# Designing a minibinder for ribosomal protein bL17

The target was large ribosomal subunit protein bL17 from Aliarcobacter butzleri.

Target sequence: MRHKHGYRKLSRTSSHRKALLKNLAIAIIEREKIETTVPKAKELKRYIERLVTVARNADFNTHRQVFAALQSKEATKKLINEIAPKYEGRNGGYTSIVKTRIRKGDATPMAFISFI

Starting binder: QYTEAEVDELYDKMQPVLNEFNAENPAAAAGEPSEKSDEELDAELLSRLDEVVPEEIAMLAARRQ

Folding the sequences together gives this model.
């Protein structure tokens, strides 16, 4: 199988996107409300809500799994100890996205994403 | 159910494992393309972390069989 295209950015690597999501997840855990672009907010919503669902089971395996994903002691502890317990008995819908403004430099739609 | 001290011990033991993993995989740690896939990296890190047990918990388990 061979690609003979003039792609300047089409790549199979997801490492940059994975690192971005990890950093956004840490930021929303720490600040509980962040502003980012609408596409990033939507992607983060899917990612962080899966983590909250996992984090509601406060056993050691949960601590290991979430720590492996976030790679941050402080973010992992806050998600498991402070954020996830608020959503006991709820299945999904832990965050909201509210569109805010158009970023002046590039006209990019922006949004707040926050824990409900 | 575990105490805050037991949880803190778990993280104190996991952090060096993560630090060593990242030192062995610097491109992945920097969010750059690496020779290993994201799936391989995730599985390897989880495998290393699965070996981490707080010593107090391990001693209690041994007493109970």
């Amino acid at each position: 199988m061979r690609h003979k295209h003039g792609y300047r950015k089409l790549s199979r690597t997801s490492s940059h996107r994975k690192a971005l999501l990890k950093n956004l997840a840490i930021a929303i855990i720490e600040r509980e409300k962040i502003e980012t672009t609408v596409p990033k907010a939507k992607e983060l919503k899917r990612y962080i809500e899966r983590l909250v669902t996992v984090a509601r089971n406060a056993d050691f395996n949960t601590h290991r799994q979430v720590f492996a994903a976030l790679q941050s002691k402080e973010a992992t502890k806050k998600l498991i100890n402070e954020i996830a317990p608020k959503y006991e008995g709820r299945n999904g819908g832990y965050t909201s996205i509210v569109k805010t403004r158009i970023r002046k430099g590039d006209a990019t739609p922006m949004a707040f994403i926050s824990f409900i | 159910q575990y105490t805050e001290a037991e949880v803190d011990e778990l993280y104190d033991k996991m952090q060096p494992v993560l630090n060593e993993f990242n030192a062995e995989n610097p491109a992945a740690a920097a969010g750059e393309p690496s020779e290993k896939s994201d799936e391989e990296l995730d599985a390897e890190l989880l495998s290393r972390l699965d070996e981490v047990v707080p010593e107090e918990i391990a001693m209690l388990a041994a007493r109970r069989q």

All structures and binding outcomes here were computed, and none was checked by experiment.

## L45I

L45, in the binder's third helix, rested against target A68 and Q71. Swapping it for isoleucine was predicted to impair binding. I45 only grazed A68, and binder L49 lost contact with target F67. Branching near the backbone may have shortened the side chain's reach.

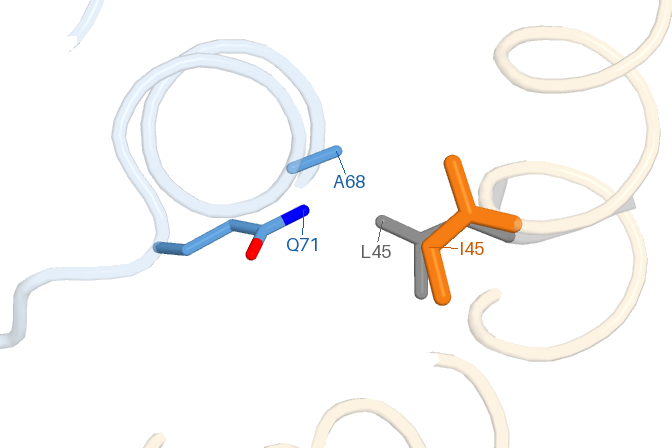
L45I beside target A68 and Q71, with the old side chain in gray, the new one in orange and target residues in blue. Here and below, any dashes link polar atoms that lie close in one sampled model; the description keeps to bonds found in a majority of the models.

## L46Y

Binder L46 also lay against target A68. Tyrosine was predicted to be neutral, so leucine stayed. The ring met target Q65 instead, apparently trading one contact for an equivalent one.

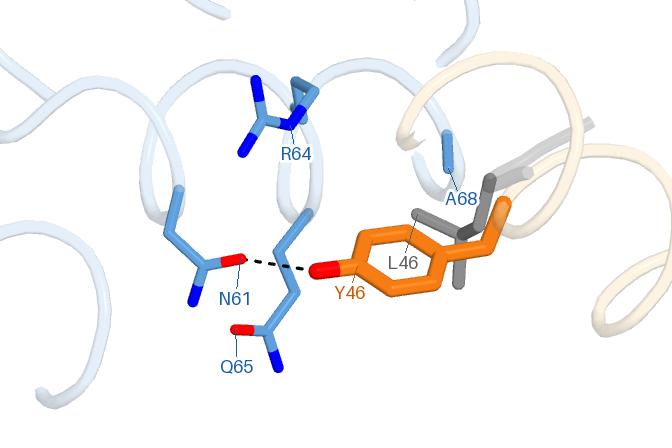
L46Y with target N61, R64, Q65 and A68.

## L18F

In the binder's first helix, L18 touched target F67 and Q71. Phenylalanine was predicted to be strongly deleterious. No reliable pose emerged, though a rigid ring may simply have been too bulky here.

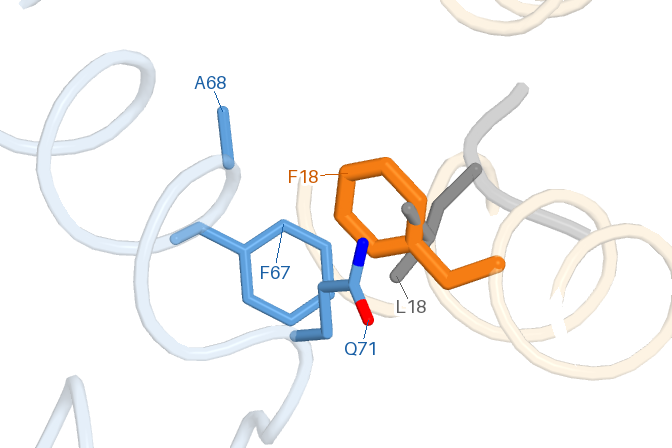
L18F with target F67, A68 and Q71.

## Q15S+E32N+P54G

Binder Q15 brushed target F67 and K73, loop residue E32 brushed target S15, and P54 sat against target F60. Together these swaps left predicted binding about the same and were not kept. All the new side chains made only glancing contact. Binder I57 reached target R64 and binder L60 reached F60, perhaps compensating for the proline.

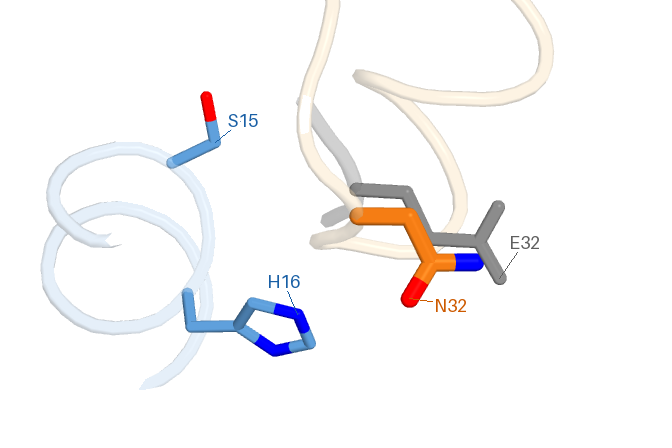
E32N with target S15 and H16.

## D38N

D38, in the binder's third helix, hydrogen-bonded to target S14 and S15 and leaned on K18. Asparagine was predicted to improve binding, and this design became the parent sequence. N38 kept the K18 contact and bonded to the backbone of S14. Its amide can donate a hydrogen bond, unlike a charged aspartate, which may explain the gain.

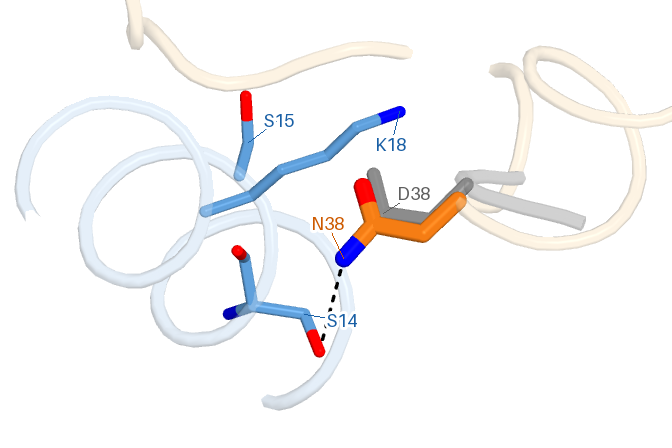
D38N with target S14, S15 and K18.

## E4Q+K13R+E56Q

Binder E4 and K13, in the first helix, and E56, in the third, had no persistent target contacts. With all three swapped, the modelled interaction got stronger, and the set entered the parent sequence. The replacements made no lasting contacts either, leaving the gain unexplained and attributable to no single swap.

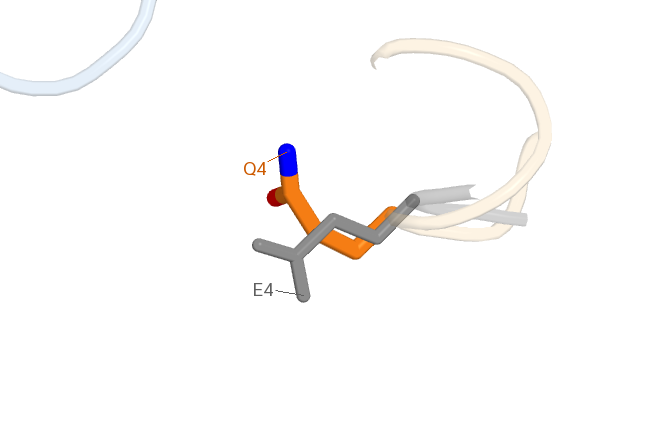
E4Q, with no target residue near enough to draw.

## M14Y

M14, in the binder's first helix, lay against target R64 and F67. Tyrosine was predicted to be neutral and was not retained. It kept both partners, while binder V7 met target H63 and binder L46 and D50 settled against R64. There seemed to be room for a ring, but no reward for the added contacts.

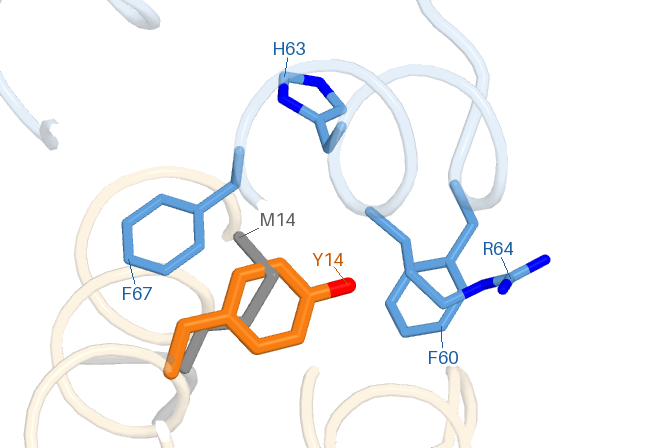
M14Y with target F60, H63, R64 and F67.

## E32L+E35Q+L49E

In the binder's loop, E32 made a backbone hydrogen bond with target S15, and E35 had no regular partner. Binder L49 nestled against target R64, F67 and A68. The combination was predicted to impair binding severely, and gave no dependable pose. Placing a carboxylate on that largely nonpolar patch was a plausible cause, but L49E was never tested alone.

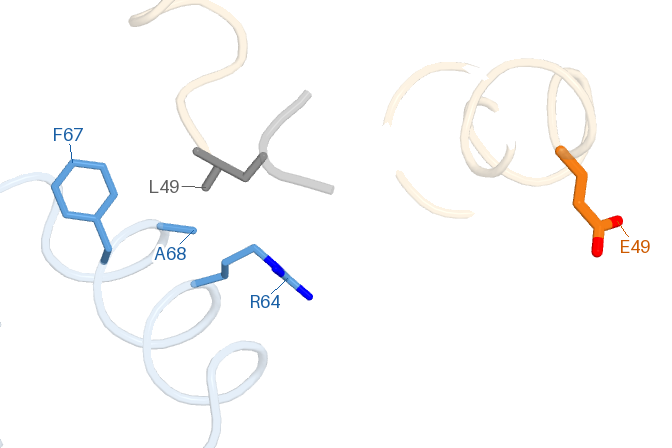
L49E with target R64, F67 and A68, the variant overlaid on the earlier design's pose.

## L45M

In the parent sequence, L45 touched target A68. Methionine made no real difference to predicted binding, so leucine remained. M45 held the same contact, suggesting that a flexible nonpolar chain could do the same job.

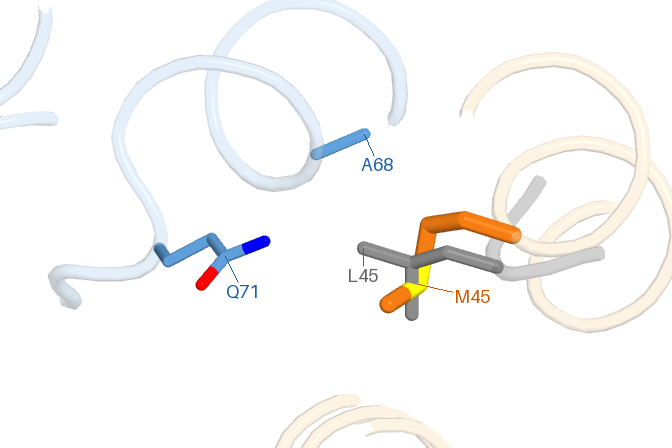
L45M with target A68 and Q71.

## Y2F+L18K+L45F

Y2, near the binder's N-terminus, rested on target D59 and F60. Binder L18 touched F67 and Q71, and L45 touched A68. The swaps were predicted to be jointly neutral and were set aside.

F2 kept only F60, K18 kept both partners, and F45 touched A68 and Q71. Binder Q4 and N22 gained hydrogen bonds to target K77 and Q71, respectively, and binder D8 paired with target K73, while binder L10 left target H63. Lysine's flexible stem may have stood in for leucine, although gains and losses could have cancelled.

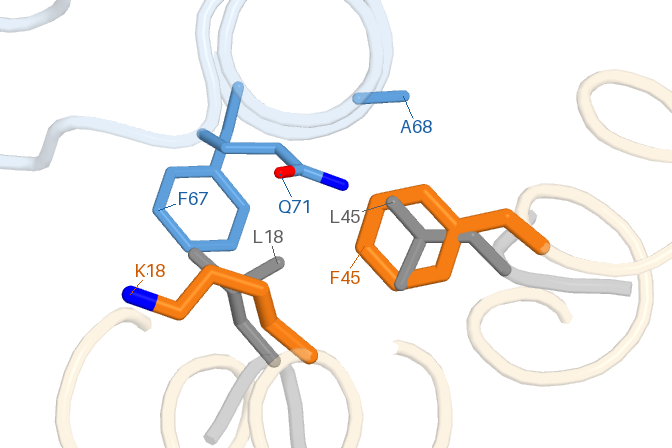
L18K+L45F with target F67, A68 and Q71.

## S34P

Binder loop residue S34 lightly touched target S11. Proline made the modelled interaction weaker. P34 skimmed target S15 instead, and its restricted backbone, which lacks an amide hydrogen, may have suited the loop poorly.

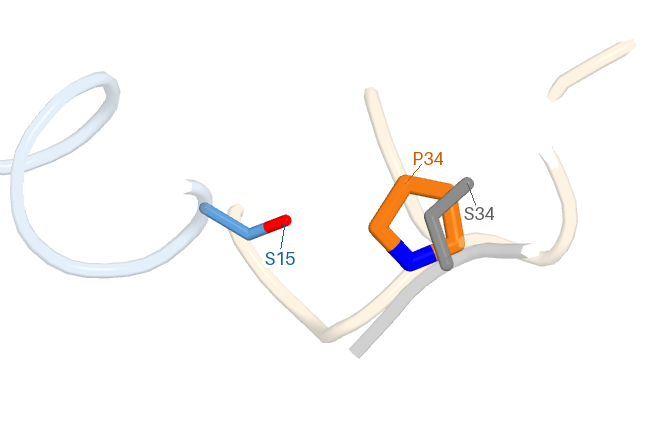
S34P with target S15.

## D12V

D12, in the binder's first helix, was only marginally in contact with target K73. Valine was predicted to be highly deleterious, and no trustworthy pose was found. So faint a contact hardly explained this. Valine's poor fit in helices, or the loss of negative charge near K73, may have contributed.

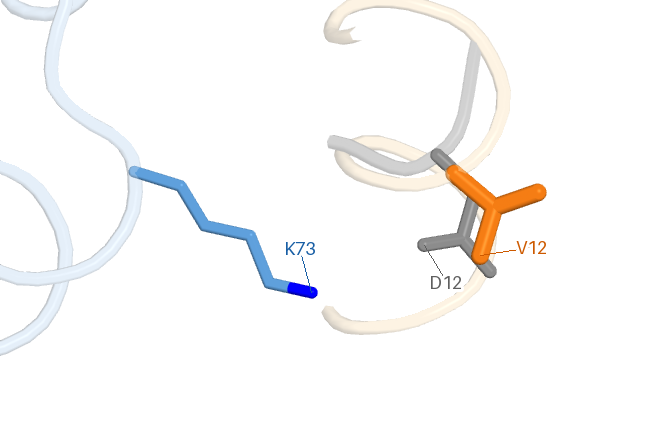
D12V with target K73.

## Y2H

Binder Y2 still lay against target D59 and F60. Histidine was predicted to be beneficial and joined the parent sequence. H2 touched the same residues, so the contacts did not reveal why. A smaller polar ring may have suited this mixed acidic and aromatic site.

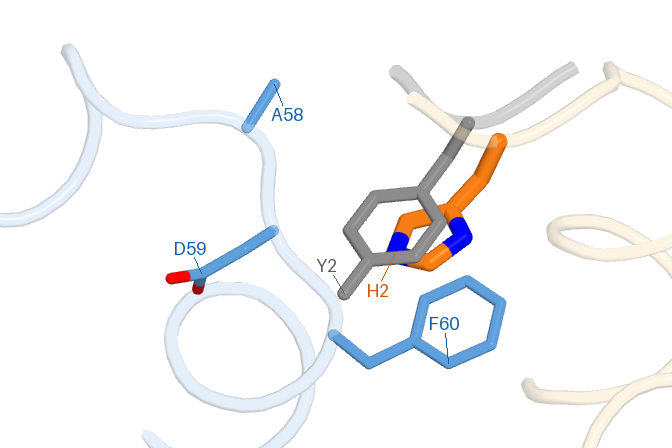
Y2H with target A58, D59 and F60.

## N38D

Binder N38 bonded to the backbone of target S14 and touched K18. Restoring aspartate was predicted to impair binding, so asparagine stayed. D38 kept only the K18 contact, and the backbone bond from binder E32 to target S15 also disappeared. This supported the inference that the amide helped secure this region.

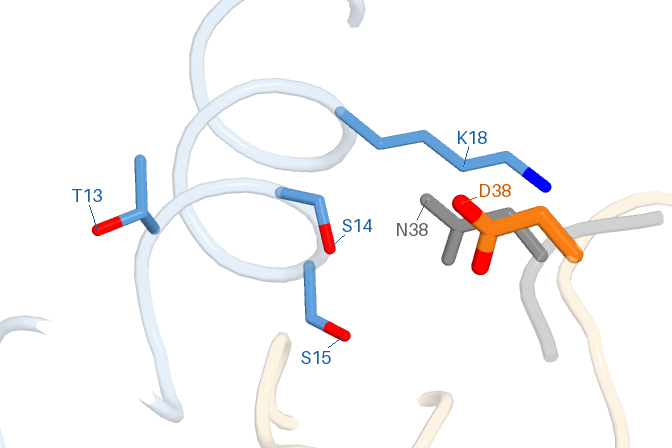
N38D with target T13, S14, S15 and K18.

## L45R

Binder L45 now contacted target A68 and Q71. With arginine, the modelled interaction got much weaker. R45 kept both partners, but binder E32 lost its bond to target S15 and binder I57 left target F60. Binder E55 moved against F60 and bonded to its backbone. Positive charge facing a lysine- and arginine-rich target may have shifted the pose.

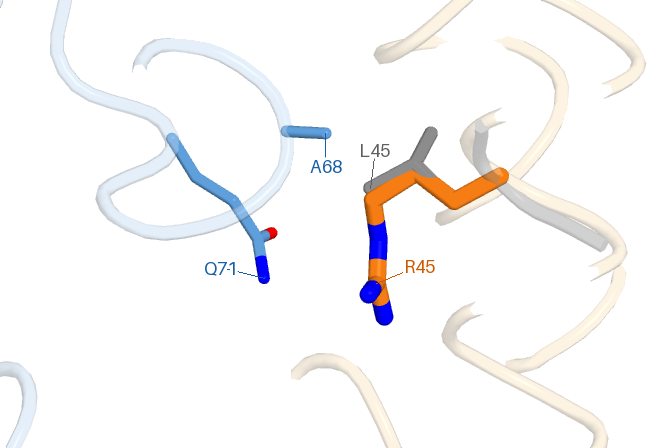
L45R with target A68 and Q71.

## V53S

V53, in the binder's third helix, made only slight contact with target R64. Serine was predicted to impair binding sharply, and the complex could not be modelled with confidence. Valine's nonpolar bulk may have supported the surrounding packing more than its target contact suggested.

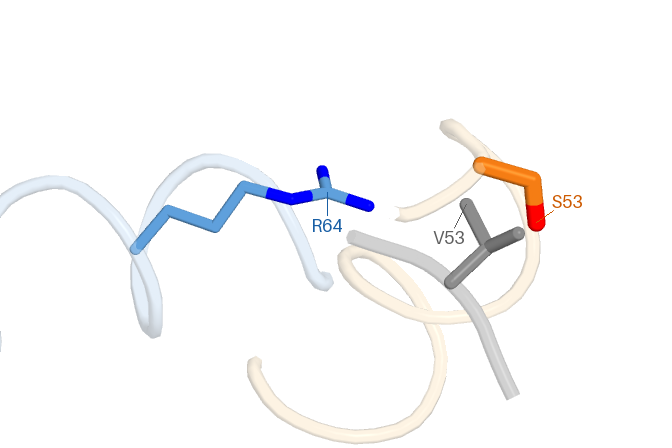
V53S with target R64, the variant overlaid on the earlier design's pose.

## P54E

Binder P54 sat against target F60. Glutamate was predicted to improve binding and was adopted into the parent sequence. E54 had no stable target contact, and binder H2 lost target D59. However, binder N22 bonded to target Q71, L46 made a backbone hydrogen bond with target R64, and D50 closed against R64.

The benefit was probably indirect. Glycine had brought no gain in an earlier combined design, so glutamate's helix preference or charge may have mattered beyond the removal of proline.

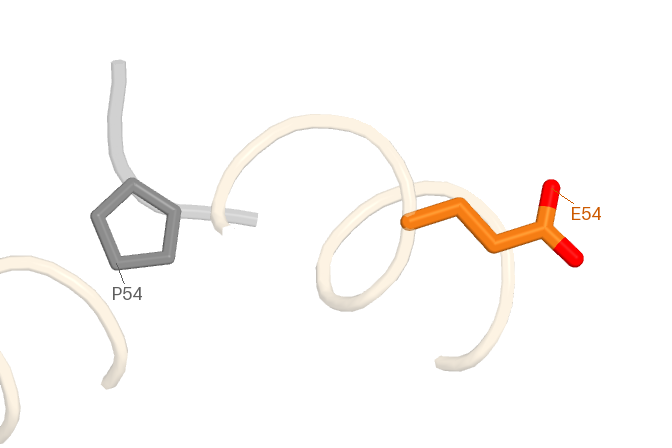
P54E, with the old binder overlaid on the new pose and no target residue near enough to draw.

## V53A

Binder V53 now fitted against target F60 and R64. Alanine was predicted to be strongly deleterious. A53 only grazed R64, binder L46 lost its hold on R64, and N22 lost its bond to target Q71, although binder V7 gained target H63. Since both serine and alanine fared badly, side-chain size seemed important here.

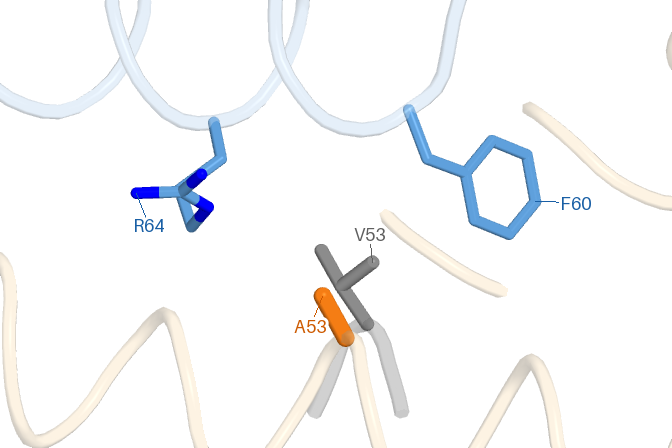
V53A with target F60 and R64.

## E39P

E39, early in the binder's third helix, had no consistent target partner. Proline was predicted to be neutral and was not carried forward. It made no lasting contact either, and was probably tolerated because a helix's first turn can accommodate proline.

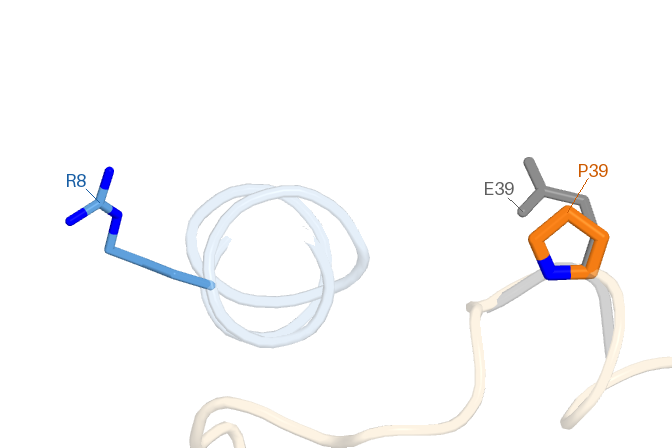
E39P with target R8.

## The resulting binder

The best design carried Y2H+E4Q+K13R+D38N+P54E+E56Q. It had a confidently modelled interface and was predicted to bind far better than the starting binder.

Final binder: QHTQAEVDELYDRMQPVLNEFNAENPAAAAGEPSEKSNEELDAELLSRLDEVVEEQIAMLAARRQ

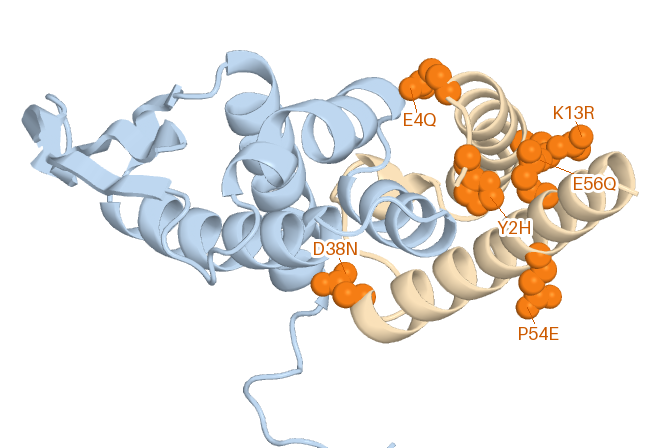
The whole final complex, with the target in pale blue, the binder in pale orange and side chains that differ from the start as orange spheres.

## What the predictions favored

The predictions favored largely nonpolar coverage of target F60, R64, F67 and A68. Binder L10, M14, L18, L45, L46, L49, V53 and I57 supplied it, with H2, Q56 and L60 also meeting F60. Position 53 needed more bulk than alanine or serine offered. Position 45 accepted leucine or methionine, while 14 and 46 tolerated tyrosine without gain.

Polar contacts framed this patch. Binder D8, D42 and D50 formed salt bridges with target K77, K18 and R64, respectively. Binder Y11 bonded to target H63 and lay along F67, K73, T76 and K77, and N22 bonded to Q71. These binder positions were never varied. Near target S11, S14 and S15, the models favored an amide at binder position 38, alongside backbone hydrogen bonds from E32 and S34. They also preferred histidine at 2 and glutamate at 54.

The predictions argued against valine at binder position 12, phenylalanine at 18, proline at 34, aspartate at 38, isoleucine or arginine at 45, small residues at 53 and, less certainly, glutamate at 49. Extra contacts alone did not reliably improve predicted binding, and a faint contact did not make a residue safe to swap.